Student: An aspartate with an arginine close by marks this site on our target, a GFA family protein from Rhizobium.

The target sequence is MRDTAVNLHPAVGVQATGRLGGVVLRCYCADQPVEMEVSEPVSHNHLCGCSKCWKPQGASFAQIAVAPAGSVREHANASKLECVDADQKIQRYRCKACRTHMVGRVRDRDHHFYGLDFVHPELAANGEQPVIEFAAFVSSLMETGMSPSLTSGIRTRLKEAGIPAYDAFSPELMDIIAWHKVKIQNARQEAAA

The starting minibinder is QSSSAEDSEDEENLSPKQRQLLDYQRKLTRLIQDFFHEGGVPDPDDPDSMASKLLRAIKSTYRAIKRFKKKNPGVPLDREEYVSLMSQARKLI

Predicted structure:
């Protein structure tokens, strides 16, 4: 549990207990929190160092899991949700009061991630934690000012925790994205014919 | 002039070639994350789209790193991180 100087994410070191099927996610509001229900088990749970990912305060990484589109549904207080970047291809929804990000959705059929929703498992109301399968975009931490010495230490800590590190996504997730890319390209060619 | 906030042994301990390689890797990482967040599947009929521009930048940076590594085979690097990043970029291009 004792970390050096850098907090990776509160979920590192937490015993895995489930995959969030049938679990409610809550924002951090004390009163009337936004709640989202995850109806199917999540997959590809990972740490992400990307500068664009929502991270809980003090964490160097985000924790992000993949859910099938339509499996993450509004459960309570959805009037508090707002879309962060309405013009972006990934539609990120947060609580407008506490700014906690609740779900990322992709409605553009031409996007890499179409058919996937993204959630932050640390928001599970019952404390359930999926396995952290890998870390992505570790080098992105240096773009935010982290020294190479600290980054090297982070890779060591990830290895010691049994979390393989990639500078993008795991090979398995990259293959899923590549198959979706082929489907989009085929659909475009058929439409143009 | 920055005086104290940066850890001088980290950045200042890199040789010029190590720094150049790190800068390339940082650039490639940023381009890949932007490709997934800001782009989409490139459309050949729209070469000026964000997705097309990002993919071309990824290809160019990938090739520059391979060329740099071939010309500078002794430059110290984290082999696992290098292989992972280059493999992911290759799958995109």
């Amino acid at each position: 549990m004792r970390d050096t100087a850098v907090n990776l994410h509160p979920a590192v070191g937490v015993q895995a207990t489930g995959r969030l099927g049938g679990v409610v996610l809550r924002c951090y509001c004390a009163d009337q929190p936004v709640e989202m229900e995850v109806s199917e088990p999540v997959s590809h749970n990972h740490l992400c160092g990307c500068s664009k990912c929502w991270k809980p305060q003090g964490a160097s990484f985000a924790q992000i899991a993949v859910a099938p589109a339509g499996s993450v549904r509004e459960h309570a207080n959805a009037s508090k949700l707002e879309c962060v970047d309405a013009d972006q291809k990934i539609q990120r929804y947060r609580c407008k009061a506490c700014r906690t990000h609740m779900v990322g959705r992709v409605r553009d059929r031409d996007h890499h991630f179409y058919g996937l929703d993204f959630v932050h498992p640390e928001l599970a109301a019952n404390g359930e934690q999926p396995v952290i399968e890998f870390a992505a975009f570790v080098s992105s931490l240096m773009e935010t000012g982290m020294s190479p010495s600290l980054t090297s230490g982070i890779r060591t800590r990830l290895k010691e925790a049994g979390i393989p590190a990639y500078d993008a996504f795991s090979p398995e997730l990259m293959d899923i994205i590549a198959w979706h890319k082929v489907k989009i390209q085929n659909a475009r060619q058929e439409a143009a014919a | 002039q920055s005086s104290s906030a940066e850890d001088s042994e980290d950045e200042e301990n890199l040789s010029p070639k190590q720094r150049q390689l790190l800068d390339y890797q940082r650039k490639l990482t940023r381009l890949i994350q932007d490709f997934f967040h800001e782009g989409g599947v490139p459309d050949p009929d729209d070469p000026d789209s964000m997705a097309s521009k990002l993919l071309r930048a990824i290809k160019s940076t990938y090739r520059a790193i391979k060329r740099f590594k071939k010309k500078n085979p002794g430059v110290p690097l984290d082999r696992e991180e290098y292989v992972s990043l280059m493999s992911q970029a290759r799958k995109l291009i």

How do they meet?

Tutor: Binder helix 4 lies against that pair, target Asp167 and Arg155, while helix 2 runs past target Phe137. All structures here are modelled, so every effect on binding is a prediction, not a measurement. Each mutant is compared with its parent, the best design so far.

Student: Does the D34W mutant hold the target more tightly?

Tutor: Seemingly not; its predicted grip loosens. Binder Asp34, on helix 2, only grazes target Lys52. With tryptophan there, no reliable pose emerges, which so faint a contact doesn't explain.

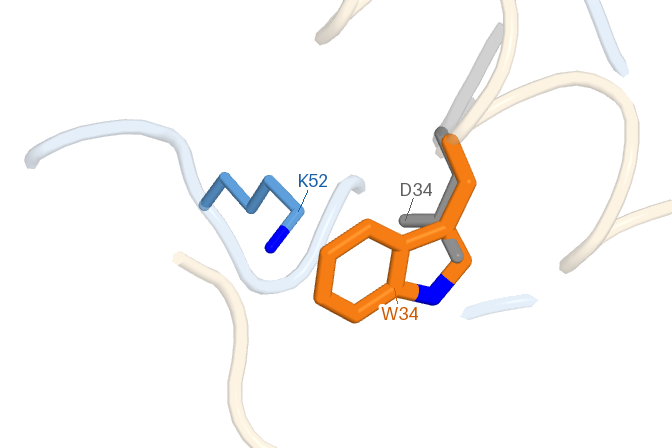
D34W overlaid on the parent's pose, with the old side chain gray, the new one orange and target Lys52 blue. The close-ups each come from a single predicted structure, whose polar contacts are dashed; only those that persist from model to model count as bonds in the text.

Student: Is E81R an improvement or a regression?

Tutor: A predicted improvement, and it becomes the parent. On helix 4, binder Glu81 hydrogen-bonds to target Ser139 and pairs with Arg155, but sits near the negative Asp167. Arginine forms a salt bridge with Asp167 instead. That apparently outweighs having the target's positive Arg155 as a neighbour.

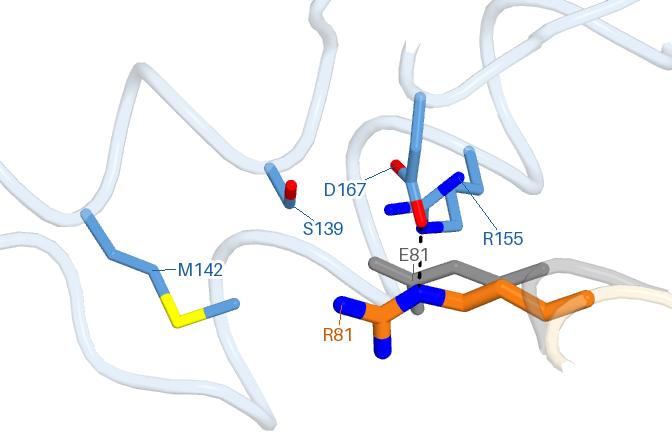
E81R with target Ser139, Met142, Arg155 and Asp167.

Student: Are P42Y and R81L together likely to strengthen binding?

Tutor: No, they are predicted to weaken it greatly. In the parent, the backbone of loop residue Pro42 hydrogen-bonds to target Arg188, and binder Arg81 pairs with target Asp167. The mutant has no dependable pose. Leucine cannot make that salt bridge, and losing proline may loosen the loop, so either could be responsible.

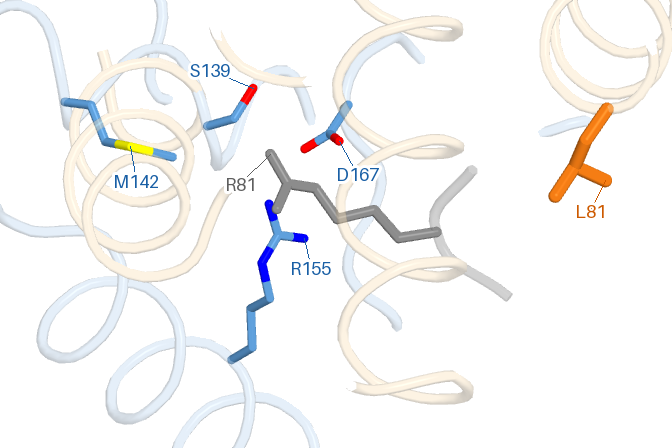
R81L overlaid on the parent's pose, with target Ser139, Met142, Arg155 and Asp167.

Student: R30N: keep or toss?

Tutor: Either; predicted binding is about the same, so the parent stays. Binder Arg30, on helix 2, forms a salt bridge with target Glu143, while asparagine merely brushes Glu143 and Ser140. That bridge seems dispensable, as charge pairs open to water often are.

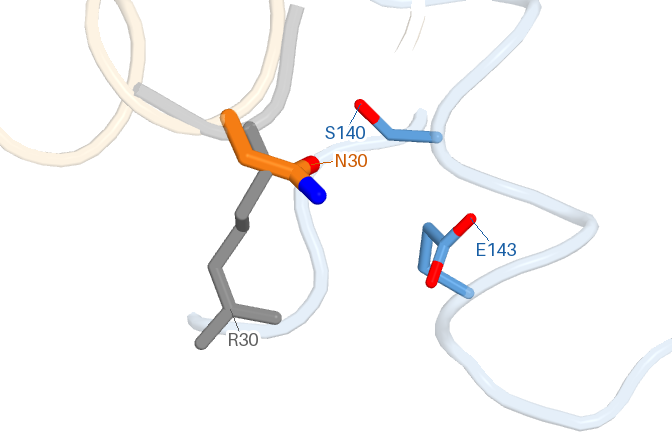
R30N with target Ser140 and Glu143.

Student: Suppose T29Q and V41R go in. What happens to binding?

Tutor: Computed binding falls sharply. Binder Thr29, on helix 2, rests against target Asp167. In the binder's loop, Val41 touches target Lys181, Ile184 and Gln185, and its backbone bonds to Asp110 and Arg188. The mutant cannot be placed with confidence. Longer polar side chains may crowd these spots, but the swaps can't be judged separately.

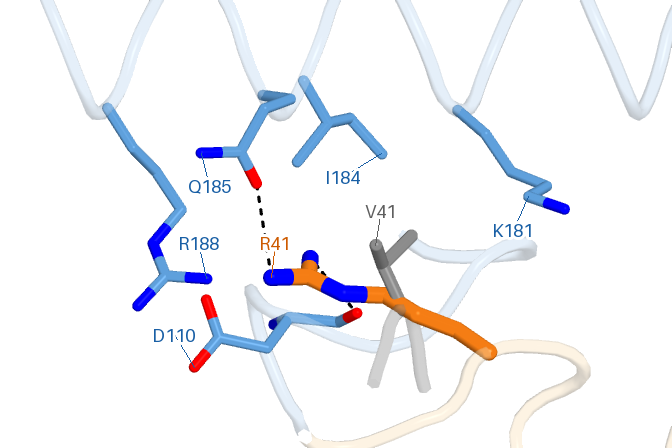
V41R with target Asp110, Lys181, Ile184, Gln185 and Arg188.

Student: Does the mutant with H37F and S84F hold on more tightly?

Tutor: Seemingly not; its modelled grip loosens. At binder position 37, phenylalanine gives up histidine's hydrogen bond to target Arg92 and lies against Cys50, Ile90, Phe113 and Phe137. Binder Ser84 hardly reaches the target, whereas Phe84 meets target Arg155, Ala165 and Asp167. Binder Arg81 also loses its salt bridge, so the added packing may not repay the lost polar bonds.

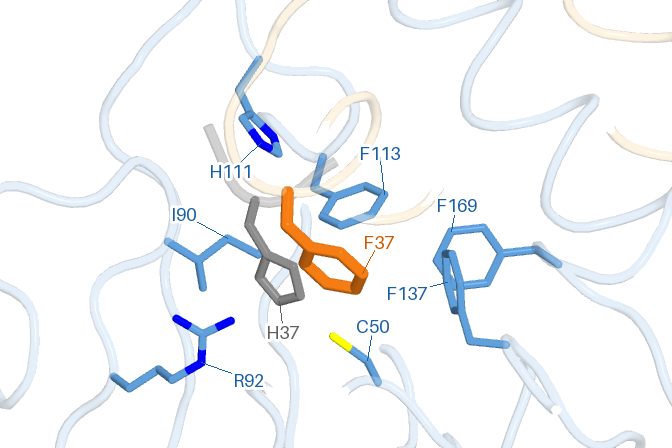
H37F with target residues including Cys50, Ile90, Arg92, Phe113 and Phe137.

Student: Is R81V an improvement or a regression?

Tutor: A large predicted regression. Valine is short and uncharged, so it cannot replace arginine's bridge to target Asp167, and no convincing pose remains. This single swap suggests that losing binder Arg81 could also account for the earlier leucine mutant.

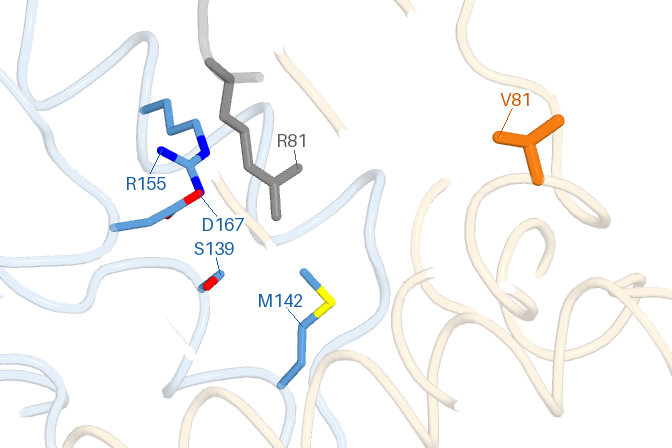
R81V overlaid on the parent's pose, with target Ser139, Met142, Arg155 and Asp167.

Student: Is D10Y likely to strengthen binding?

Tutor: No, it is expected to weaken it. Binder Asp10, on helix 1, skims target Ser149, while tyrosine leans on target Pro148. A ring against proline is often favorable, so the contacts leave this loss unexplained.

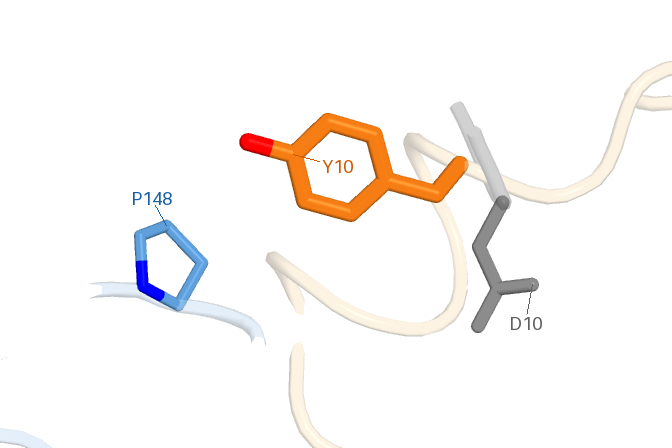
D10Y beside target Pro148, with the parent overlaid on the mutant's pose.

Student: Q88F: keep or toss?

Tutor: Toss; predicted binding is much worse. Binder Gln88, on helix 4, hydrogen-bonds to the backbone of target Ala168 and Phe169 and touches Met174. Phenylalanine yields no trustworthy pose. It cannot make those bonds, and its ring may be too bulky so near the target's backbone.

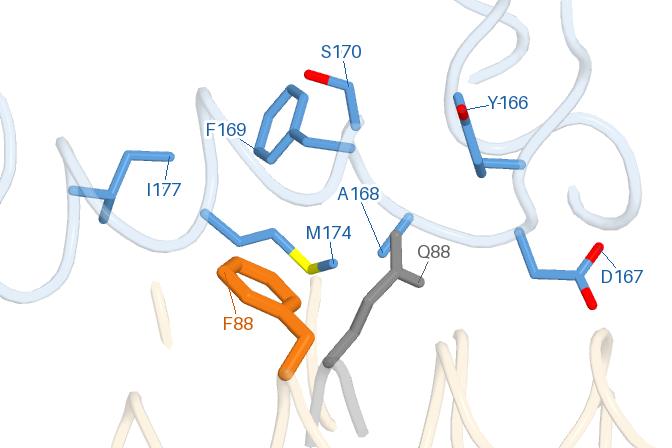
Q88F with target Tyr166 through Ser170, Met174 and Ile177.

Student: What happens to binding with Q88V?

Tutor: Predicted binding rises greatly, and this becomes the parent. Valine also gives up those hydrogen bonds, but nestles against target Asp167 and Ala168, so size was probably phenylalanine's problem. The pose shifts too: binder Gln33 gains hydrogen bonds to target Ser51 and binder Thr29 meets target Ser139, while some other helix 2 contacts lapse. The gain may owe much to that reseating.

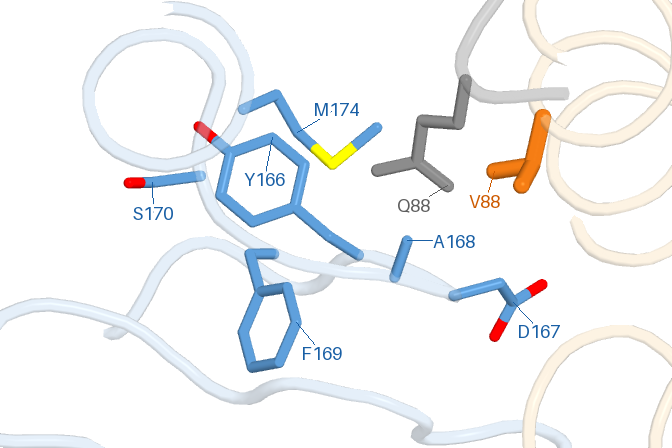
Q88V with target Tyr166 through Ser170 and Met174.

Student: Does the mutant with I32Q and H37M hold on more tightly?

Tutor: Seemingly yes, by prediction, and both helix 2 swaps carry forward. Binder residue 32 only grazes target Phe137, before and after. Binder Met37 loses histidine's contacts with target Lys52 and Arg92, keeps Cys50 and His111, and adds Phe137. A flexible nonpolar chain may suit that patch, though neither swap can take the credit alone.

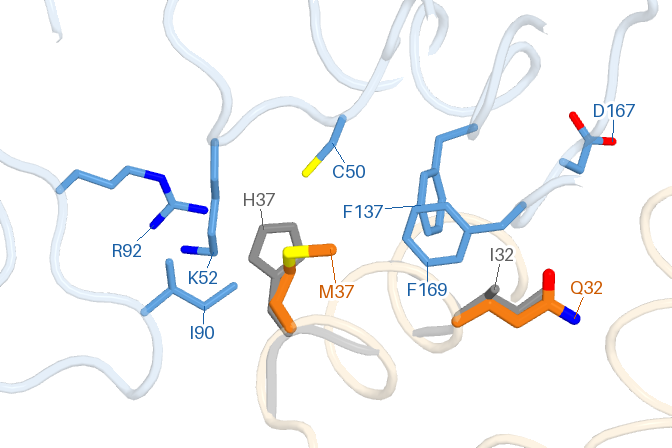
H37M and I32Q with target residues including Cys50, Lys52, Arg92 and Phe137.

Student: Is S84Q an improvement or a regression?

Tutor: A large computed regression. In this parent, binder Ser84 hydrogen-bonds to target Asp167. Glutamine bonds to the backbone of target Ala165 instead, and binder Asp43 loses a salt bridge to target Arg188. The short serine plausibly fits better against the aspartate.

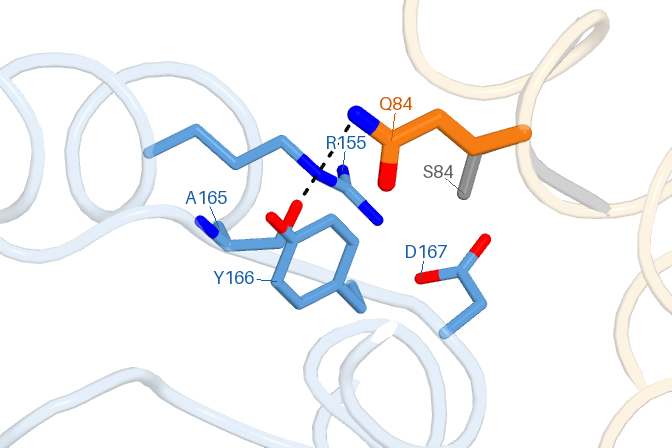
S84Q with target Arg155, Ala165, Tyr166 and Asp167.

Student: Is R26Y likely to strengthen binding?

Tutor: No, the prediction is much weaker binding. Both side chains at this helix 2 position lie against target Met142, so the local contacts say little. Binder Arg81, however, loses a hydrogen bond it now makes to the backbone of target Pro148, hinting at an indirect cost.

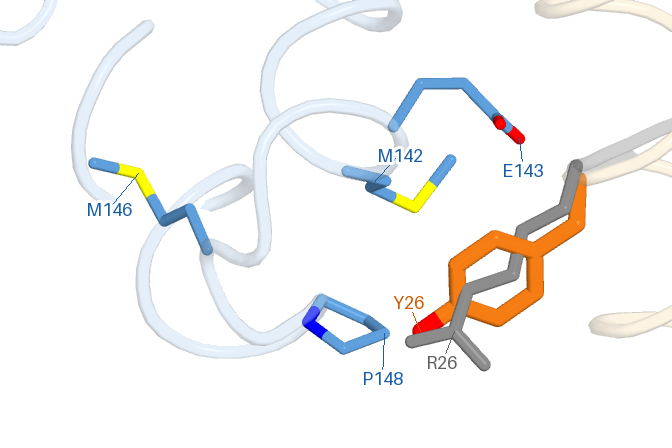
R26Y with target Met142, Glu143, Met146 and Pro148.

Student: E38Q: keep or toss?

Tutor: Either; modelled binding is about level, and the parent keeps Glu38. Glutamine drops the contact with target Lys89 but retains the hydrogen bond from the binder's backbone to target His111. The charge at this end of helix 2 appears to matter little.

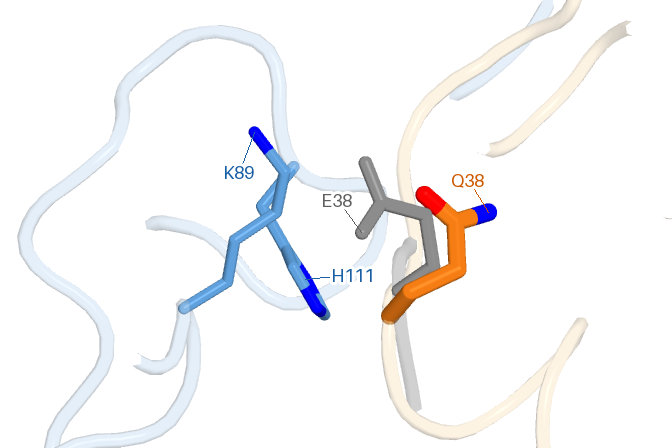
E38Q with target Lys89 and His111.

Student: If K91F goes in, what happens to binding?

Tutor: Predicted binding increases, making this the parent. Binder Lys91, on helix 4, has no steady partner by now, whereas phenylalanine settles on target Met174 and Ala178. Covering that nonpolar surface probably helps. The binder's Phe36 also gains contact with target Ile177, and its Val41 and Pro42 with target Arg188.

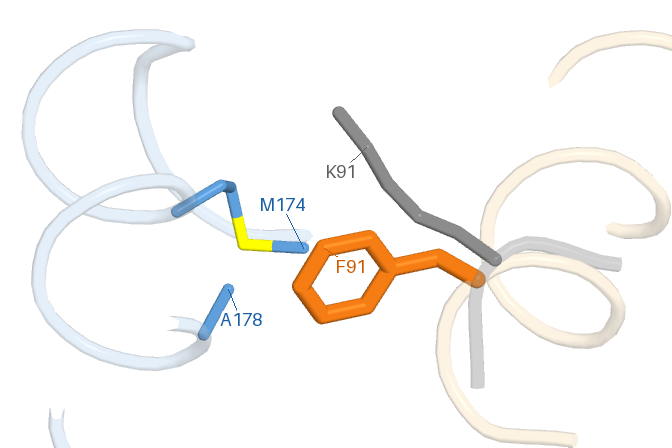
K91F with target Met174 and Ala178.

Student: Does the mutant with F36Y and L85K hold on more tightly?

Tutor: Seemingly not; its predicted grip is far looser. Binder Phe36 sits among target Phe137, Ala168, Phe169, Met174 and Ile177, and binder Leu85 against target Ser139 and Asp167. The mutant finds no reliable pose. Burying either a hydroxyl or a charge could be costly, and the pair doesn't reveal which matters.

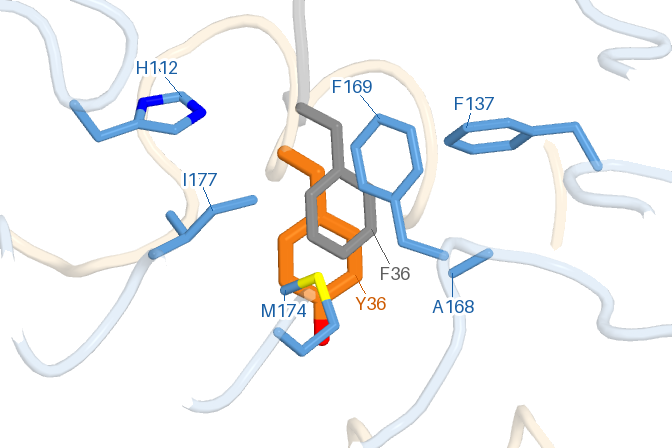
F36Y with target His112, Phe137, Ala168, Phe169, Met174 and Ile177.

Student: Is R81E an improvement or a regression on this parent?

Tutor: A large predicted regression. Binder Arg81 now touches target Met142 and hydrogen-bonds to Thr151 and the backbone of Pro148. Glutamate touches target Met142 and Arg155 but makes neither bond, and binder Glu80 loses its salt bridge to target Lys159. Arginine's partners have changed, so its value seems to lie in reach and hydrogen-bond donation as well as charge.

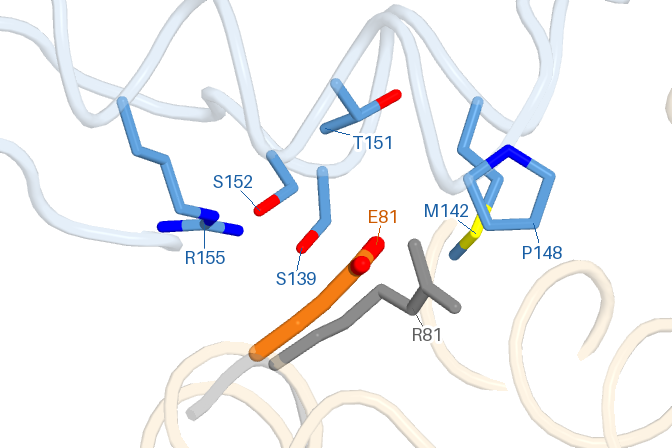
R81E with target Ser139, Met142, Pro148, Thr151, Ser152 and Arg155.

Student: Which design comes out best?

Tutor: The one carrying I32Q, H37M, E81R, Q88V and K91F. It is predicted to bind far better than the start, with a confidently modelled interface.

Its sequence is QSSSAEDSEDEENLSPKQRQLLDYQRKLTRLQQDFFMEGGVPDPDDPDSMASKLLRAIKSTYRAIKRFKKKNPGVPLDRERYVSLMSVARFLI

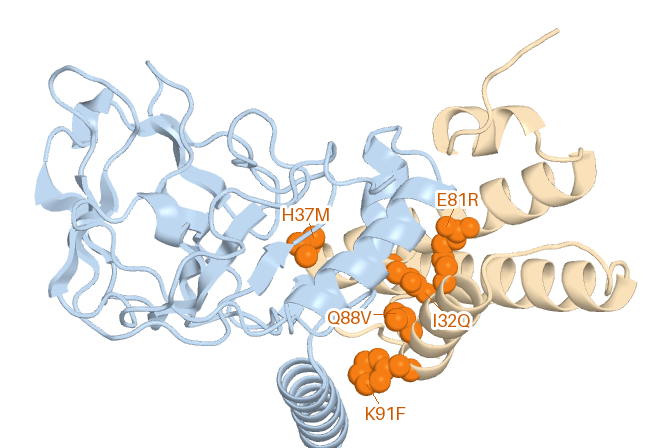
The final complex, with the target pale blue, the binder pale orange and side chains that differ from the start as orange spheres.

Student: So what does this target want from a binder?

Tutor: The predictions favor nonpolar side chains over the target's Phe137 and Met174 patch, supplied by binder Phe36, Phe91 and Met37, the last seen only alongside Gln32. Near target Asp167 they favor compact residues: valine at binder position 88 and a hydrogen-bonding serine at 84. At 81 they favor arginine's long, positive, bond-donating chain. Around these, binder Gln33 bonds to target Ser51 and Ser140, binder Arg26 rests on target Met142, and the binder's Val41 loop holds target Arg188. The charges at binder positions 30 and 38 look optional.

They disfavor valine or glutamate at binder position 81, glutamine at 84, and the aromatic swaps at 10, 26, 34 and 88. Changes at 29, 36, 41, 42 and 85 deserve caution, though that evidence comes only from paired swaps.